Side-chain changes in a minibinder against a Burkholderia protein

The target is a pyridoxamine 5'-phosphate oxidase N-terminal domain-containing protein from Burkholderia.

Target sequence: MNDRAPLTDDAIAFIREQAFLIVATADADGNSDCSYRGRQPRTDGSFEPLVDMPDRRTLVLPDFAGNNLFNTIGNLLVNPAIALLFVDFVRQTTWLVQGRATIDEDAGSRAHLWPDARRYVVVEVAQAQARADAALPPLVLA

Starting binder sequence: GLEELLERAKNAIRTLPVGNSPKKAGAIAELFLIKMMIKNGMVKSKELIERLEKEVKENIKILRS

Structure prediction before any mutation:
Amino acid sequence: MNDRAPLTDDAIAFIREQAFLIVATADADGNSDCSYRGRQPRTDGSFEPLVDMPDRRTLVLPDFAGNNLFNTIGNLLVNPAIALLFVDFVRQTTWLVQGRATIDEDAGSRAHLWPDARRYVVVEVAQAQARADAALPPLVLA
Amino acid sequence: GLEELLERAKNAIRTLPVGNSPKKAGAIAELFLIKMMIKNGMVKSKELIERLEKEVKENIKILRS
């Protein structure tokens, strides 16, 4: 494996364990959009993956009709910069993924992961960093 | 903790070059995490909540300008 690629084994393992992420984009005028996305449930009670990482430089998010990333996609058409923040409250750490995104309009391209996705946000990852020096405070889970 | 995360986001915002970048998007994401944690009752100190809400609001305005 190329150990200089931004998605290291540790990053991939951390990201695969998370139930949600925070997505941040901005338009050309600096108006930001930020939201969080959870995993899509299946009918058997299990969950579809949060993201796919087909290689060590690429991360993919699905877009669903009922969970529209409309503002995110609109921003990406004029400003491809994107950040994804993965959060683990138990480990009190985050992993920040930064890069540039394109839109894949071929719904079939990843239908094996997300049968109902309309399209995908495909992120070319520039950096993926654990943010341990900005670790979350201890939390008591409700 | 959260104060450290906020200060890192603030420093990144104030030192970013003009224009949009993945680093700016990263700062936006970190400010949003703080907002979300406050909204979901994950911060217990009223004094800390008031400080964080003020700082997050001000730094979001800076990102827009």
């Amino acid at each position: 494996m190329n150990d200089r690629a931004p998605l290291t084994d540790d990053a991939i393992a951390f990201i695969r364990e998370q139930a949600f992420l925070i997505v941040a984009t901005a338009d050309a005028d600096g108006n930001s959009d930020c939201s969080y996305r959870g995993r899509q449930p299946r009918t058997d009670g299990s969950f579809e993956p949060l993201v796919d990482m087909p290689d060590r430089r690429t991360l993919v998010l699905p877009d669903f009709a009922g969970n529209n990333l409309f503002n995110t996609i609109g921003n990406l058409l004029v400003n491809p910069a994107i950040a994804l923040l993965f959060v683990d409250f138990v480990r009190q750490t985050t992993w920040l993924v930064q890069g540039r995104a394109t839109i894949d309009e071929d719904a079939g391209s990843r239908a094996h992961l997300w049968p109902d996705a309309r399209r995908y946000v495909v992120v070319e990852v520039a950096q993926a960093q654990a943010r341990a020096d900005a670790a979350l405070p201890p939390l008591v889970l409700a | 903790g959260l104060e450290e995360l906020l200060e890192r986001a603030k420093n990144a915002i104030r030192t970013l070059p003009v224009g949009n970048s993945p680093k700016k998007a990263g700062a936006i994401a970190e400010l949003f995490l703080i907002k979300m944690m406050i909204k979901n009752g994950m911060v217990k100190s009223k004094e800390l909540i008031e400080r964080l809400e003020k700082e997050v609001k001000e730094n979001i305005k800076i990102l827009r300008s």

All structures and binding outcomes here are predictions computed from modelled interfaces, not measurements.

The first candidate combines N20S, I28V and F32W, and is a poorer predicted binder than the starting design, which remains the reference. Originally, Asn20 rests against target Asn79, Ile28 against target Ala24, Ser32 and Cys34, and Phe32 against target Ile22, Cys34 and Ser35. The candidate cannot be placed reliably. Valine may leave a gap and tryptophan may crowd the target's strands, but their effects are inseparable here.

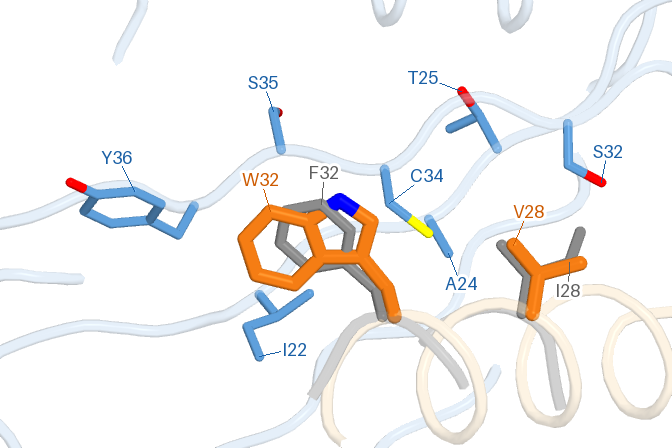
F32W and I28V near target Ile22, Ala24 and Cys34, with old side chains gray, new ones orange and target residues blue. Dashes in these pictures mark polar contacts in a single prediction; some don't hold up in repeat predictions, and the text doesn't count them.

With P22Y, K23Y and F32S, the design comes out behind in the prediction. In the reference's second helix, Pro22 lies against target Gln98 and Gly99 and makes a backbone hydrogen bond to that glutamine, which binder Lys23 grazes. The new contacts are uncertain, though the tyrosines may be too bulky, and serine cannot replace a phenyl ring's nonpolar surface.

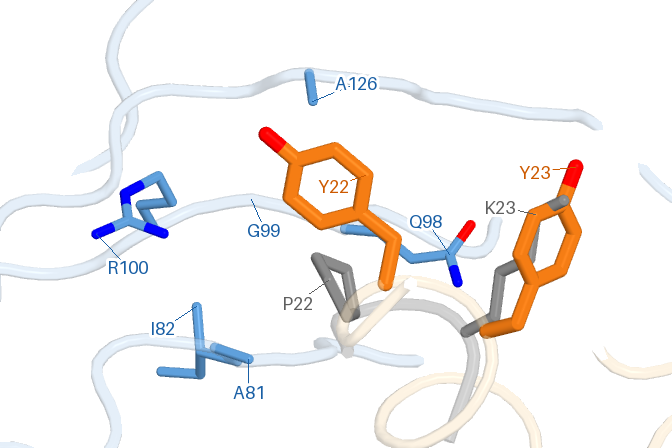
P22Y and K23Y beside target Ala81, Gln98 and Gly99.

R8G alone makes the design less likely to bind, by the model. Arg8, in the binder's first helix, forms a salt bridge with target Asp133 and leans on target Arg131 despite their like charges. No dependable complex emerges with glycine, which removes the side chain and may also loosen the helix.

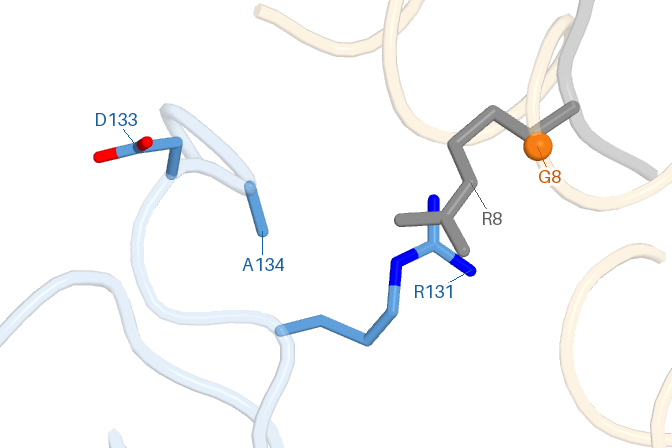
R8G near target Arg131 and Asp133.

The pair K23E and R64E gives a better predicted binder, which becomes the reference. Glu23 exchanges lysine's faint contact with target Gln98 for a hydrogen bond to target Gln127. In the third helix, Arg64 only skims target Asp29, Gly30 and Asn31, whereas Glu64 settles against target Asn31 and Ser32, hydrogen bonding to the serine's backbone and side chain. Either glutamate could account for the gain.

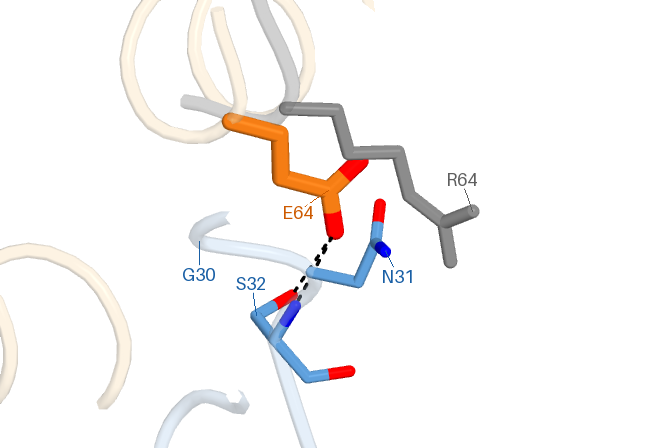
R64E beside target Gly30, Asn31 and Ser32.

Adding G1L and S21V puts the candidate behind in the prediction. In the reference, Gly1 brushes target Ala134 and Ala135, and Ser21 brushes target Ala81. These light loop contacts do little to explain the loss, and the candidate's own placement is unresolved.

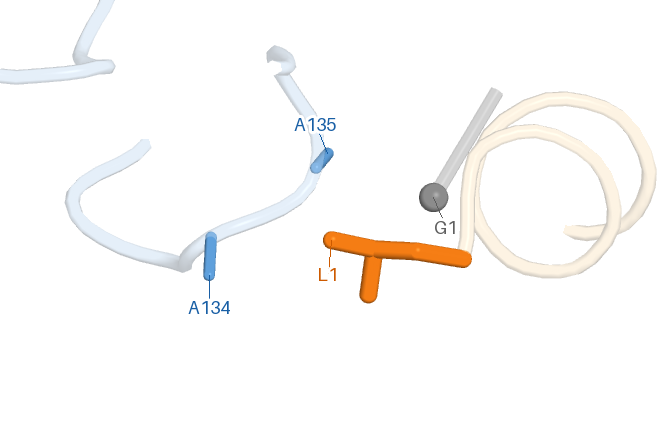
G1L, overlaid on the reference pose, near target Ala134 and Ala135.

A candidate bearing R8G, G26S and E30K is a far poorer predicted binder, with no trustworthy bound arrangement. It gives up the Arg8 salt bridge to target Asp133 and adds a side chain where Gly26 approaches target Ala83, Leu96 and Gln98. It also reverses the charge of Glu30, which pairs with target Arg131, plausibly turning attraction into repulsion.

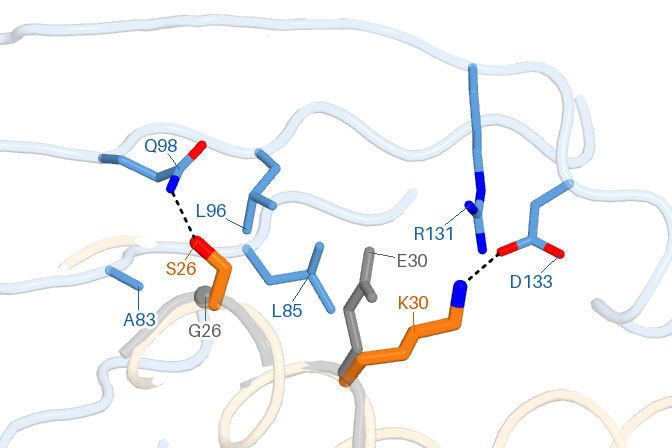
E30K and G26S near target Ala83, Leu96, Gln98 and Arg131.

Together, G26E and F32L leave the design far less likely to bind, by the model. Its position on the target is uncertain. Glutamate may force bulk and charge toward target Ala83 and Leu96, while leucine may cover target Ile22 and Cys34 less well than the flat ring of Phe32.

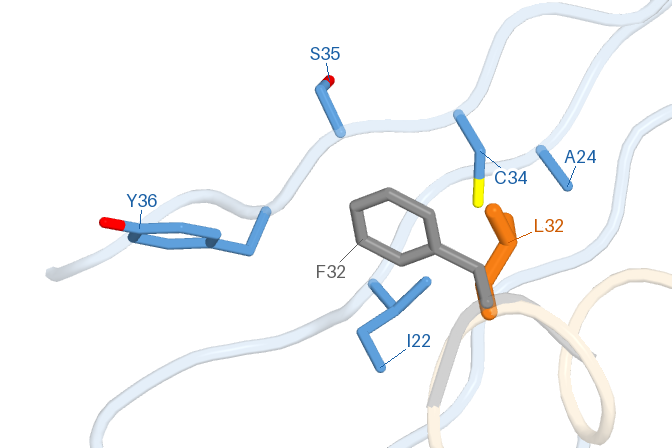
F32L, superimposed on the reference pose, beside target Ile22, Cys34 and Tyr36.

The combination of K10E, E23K and I49Q comes out far ahead in the prediction and is adopted as the reference. Binder positions 10 and 49 have no persistent target contact before or after, and restoring Lys23 trades the bond to target Gln127 for a glancing contact with target Gln98. The binder shifts, however. Its Val18 meets target Ala26, while Gly19 and Asn20 gain backbone hydrogen bonds to target Asn79 and Arg100, respectively, and Asn20 stops resting on target Asn79. Binder Arg8 loses both its salt bridge and its like-charge approach to target Arg131. The new seating may explain the gain, which cannot be assigned to one mutation.

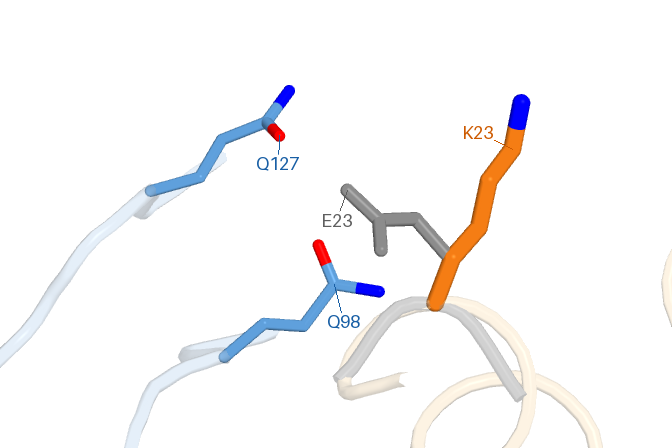
E23K near target Gln98 and Gln127.

Introducing A29R and E30K yields a much poorer predicted binder. In the reference, both Ala29 and Glu30 lie against target Leu85. The candidate has no reliable placement, but long, positively charged side chains seem ill suited to this nonpolar patch, especially in the space of an alanine.

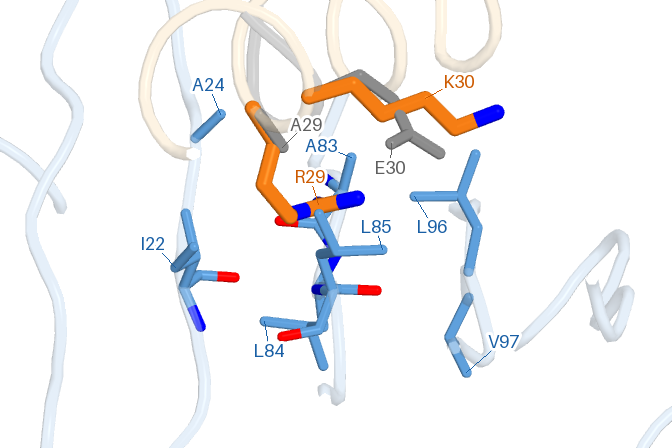
A29R and E30K, laid onto the reference pose, near target Ile22, Leu85 and Leu96.

K61E comes out about level in the prediction and is not retained. Neither lysine nor glutamate at this third-helix position keeps contact with the target. A salt bridge appears between binder Glu58 and target Arg131, without evident benefit.

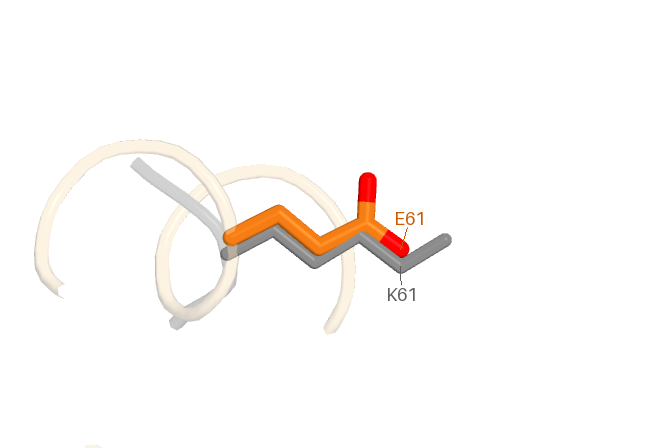
K61E, with no target residue close enough to be drawn.

With M37L, the design is about as likely to bind, by the model, and the reference stands. Met37 touches target Leu136 and Pro137, while Leu37 touches target Phe89 and Pro137, apparently an even exchange of nonpolar contacts.

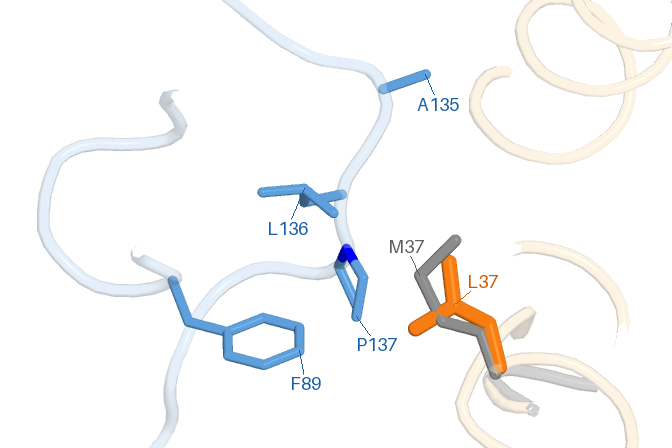
M37L among target Phe89, Leu136 and Pro137.

The candidate with K23E and R51K falls far behind in the prediction and cannot be positioned with confidence. In the reference, Lys23 only grazes target Gln98, but Arg51 lies along target Ala135 and engages target Asp133 through a salt bridge and a hydrogen bond to its backbone. Lysine keeps the charge yet may lack the reach and bonding geometry of arginine. Glu23 may also contribute to the loss.

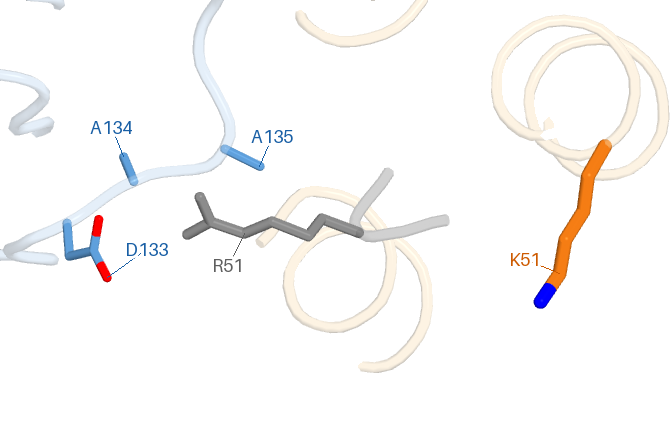
R51K, overlaid on the reference pose, beside target Asp133 and Ala135.

Combining P22L, F32V and R51Q produces a far poorer predicted binder. Leu22 keeps proline's contacts with target Gln98 and Gly99 but loses target Ala81 and Arg100. Val32 still reaches target Ile22 and Cys34, though no longer Ser35 or Tyr36, and Gln51 forfeits the bonds to target Asp133. The binder loop from Val18 to Asn20 also loses its hold, so the cost is probably spread across several sites.

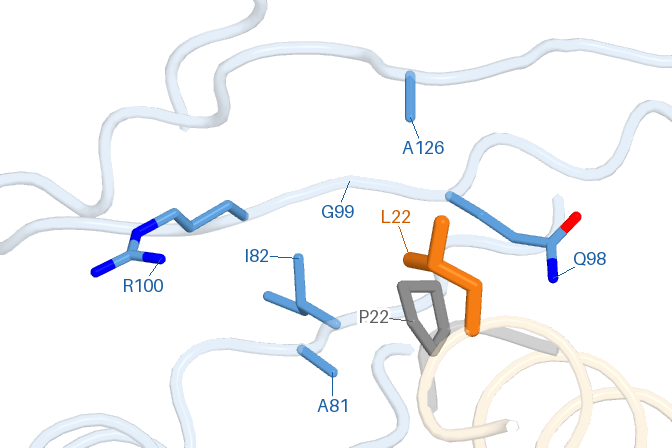
P22L beside target Ala81, Gln98, Gly99 and Arg100.

The mutations I28L, M42A and L48V make binding less likely, by the model. Leu28 preserves isoleucine's partners, but Ala42 loses target Phe89 while keeping target Pro137. Leu48 spans target Ala135, Leu136 and Pro137, whereas Val48 scarcely reaches the alanine. Binder Met36 gains contact with target Ile22, and Arg51 loses its salt bridge to target Asp133. Thinner packing from the shortened side chains is a plausible cause.

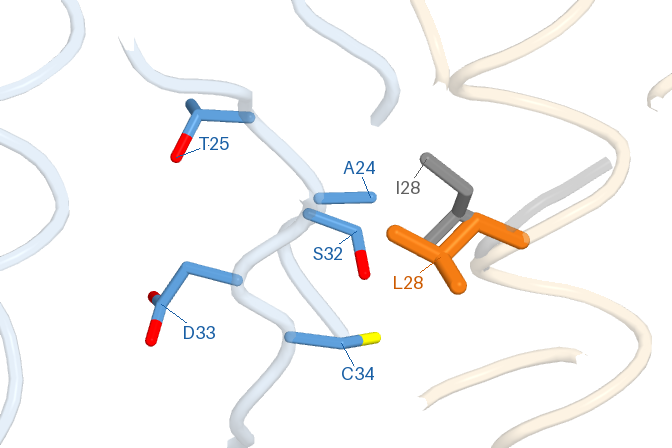
I28L near target Ala24, Ser32 and Cys34.

On its own, L48V comes out behind in the prediction. Of leucine's partners, valine retains only target Pro137. Binder Arg51 loses its bond to the backbone of target Asp133 and Phe32 parts from target Tyr36, although Glu30 gains a salt bridge with target Arg131. Leucine's reach appears to help seat the third helix on this target loop.

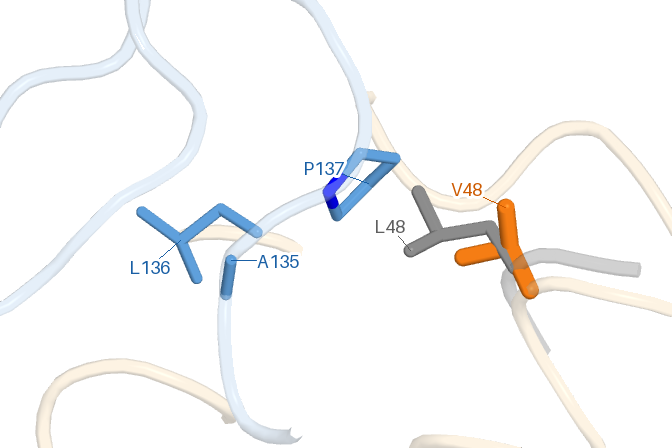
L48V beside target Ala135, Leu136 and Pro137.

Pairing L48I with R51Q gives a poorer predicted binder. Both new residues contact only target Ala135, so the packing against target Leu136 and Pro137 and the bonds to target Asp133 disappear. Isoleucine matches leucine in size but branches nearer the backbone, and glutamine lacks arginine's charge; either difference could matter.

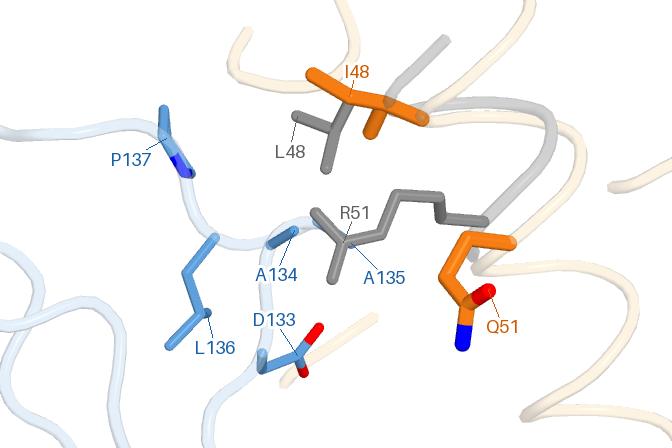
L48I and R51Q along the target loop from Asp133 to Pro137.

K39E makes the design more likely to bind, by the model, and is carried into the reference. Neither side chain maintains a target contact. Elsewhere, binder Ile13 gains a backbone hydrogen bond to target Ser32, Val18 bonds backbone to backbone with target Gly30, and Met36 meets target Ile22. Binder Pro22 loses its bond to target Gln98, and Phe32 its contact with target Tyr36. The benefit seems indirect, perhaps arising from overall charge or a small adjustment of the helices.

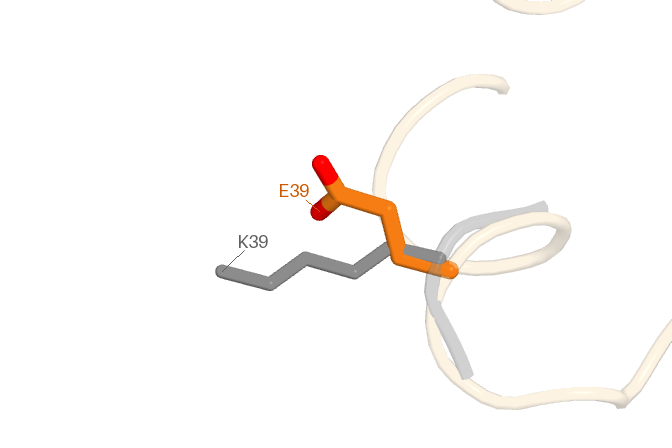
K39E, with no target residue near enough to show.

A candidate with I13S, S21W and G26Q comes out far behind in the prediction. Where Ser21 merely brushes target Ala81, Trp21 covers it along with target Ala24, Thr25 and Ala26, and Gln26 presses on target Leu96, which glycine only skims. Binder Pro22, Glu30 and Phe32 recover interactions with target Gln98, Arg131 and Tyr36, respectively. Yet position 13 loses its bond to target Ser32, and binder Val18 and Gly19 release target Ala26, Gly30 and Asn79. The added bulk may displace a loop whose contacts are worth more than those gained.

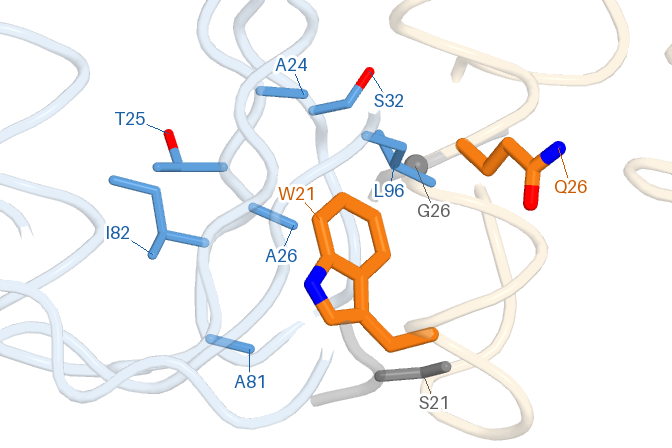
S21W and G26Q near target Ala24, Ala26, Ala81 and Leu96.

The best design overall carries K10E, K39E, I49Q and R64E. It is a far better predicted binder than the starting design, and its interface is modelled with confidence.

Final binder sequence: GLEELLERAENAIRTLPVGNSPKKAGAIAELFLIKMMIENGMVKSKELQERLEKEVKENIKILES

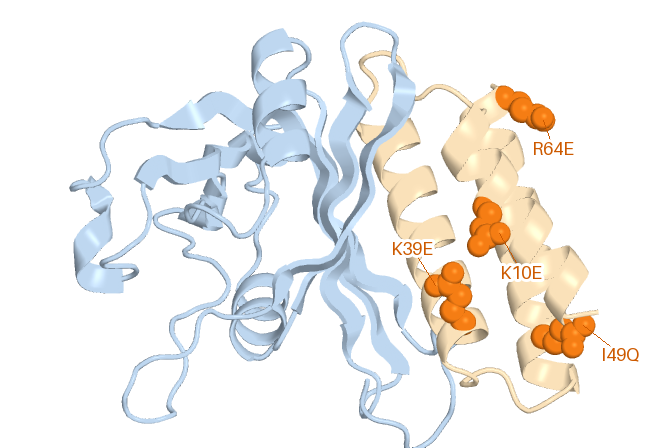
The whole final complex, with the target pale blue, the binder pale orange and side chains that differ from the start as orange spheres.

The predictions favor a binder whose second helix lays a closely fitted, largely nonpolar face across the target's strands. Binder Pro22, Ala25, Ile28, Ala29, Phe32, Leu33 and Met36 cover a surface that includes target Ile22, Ala24, Cys34, Ala83, Leu85 and Gln98. The preferred pattern keeps proline at binder position 22, glycine at 26, alanine at 29, glutamate at 30 and phenylalanine at 32, although these were only ever changed alongside other residues. Nearby, binder Ile13, Val18 and Gly19 supply backbone hydrogen bonds to target Ser32, Gly30 and Asn79.

Around the target loop from Asp133 to Pro137, the model favors leucine at binder position 48 and, on evidence from combined mutations, arginine at 51 and methionine at 42. Position 37 accepts methionine or leucine, and binder Glu55 offers a complementary charge to target Arg131. The retained mutations make the binder more negative and lie outside the main final contacts, but K61E shows that added negative charge does not always help. The predictions weigh against bulk at binder positions 21, 26 and 29, positive charge facing target Leu85, and shorter or beta-branched replacements for binder Leu48.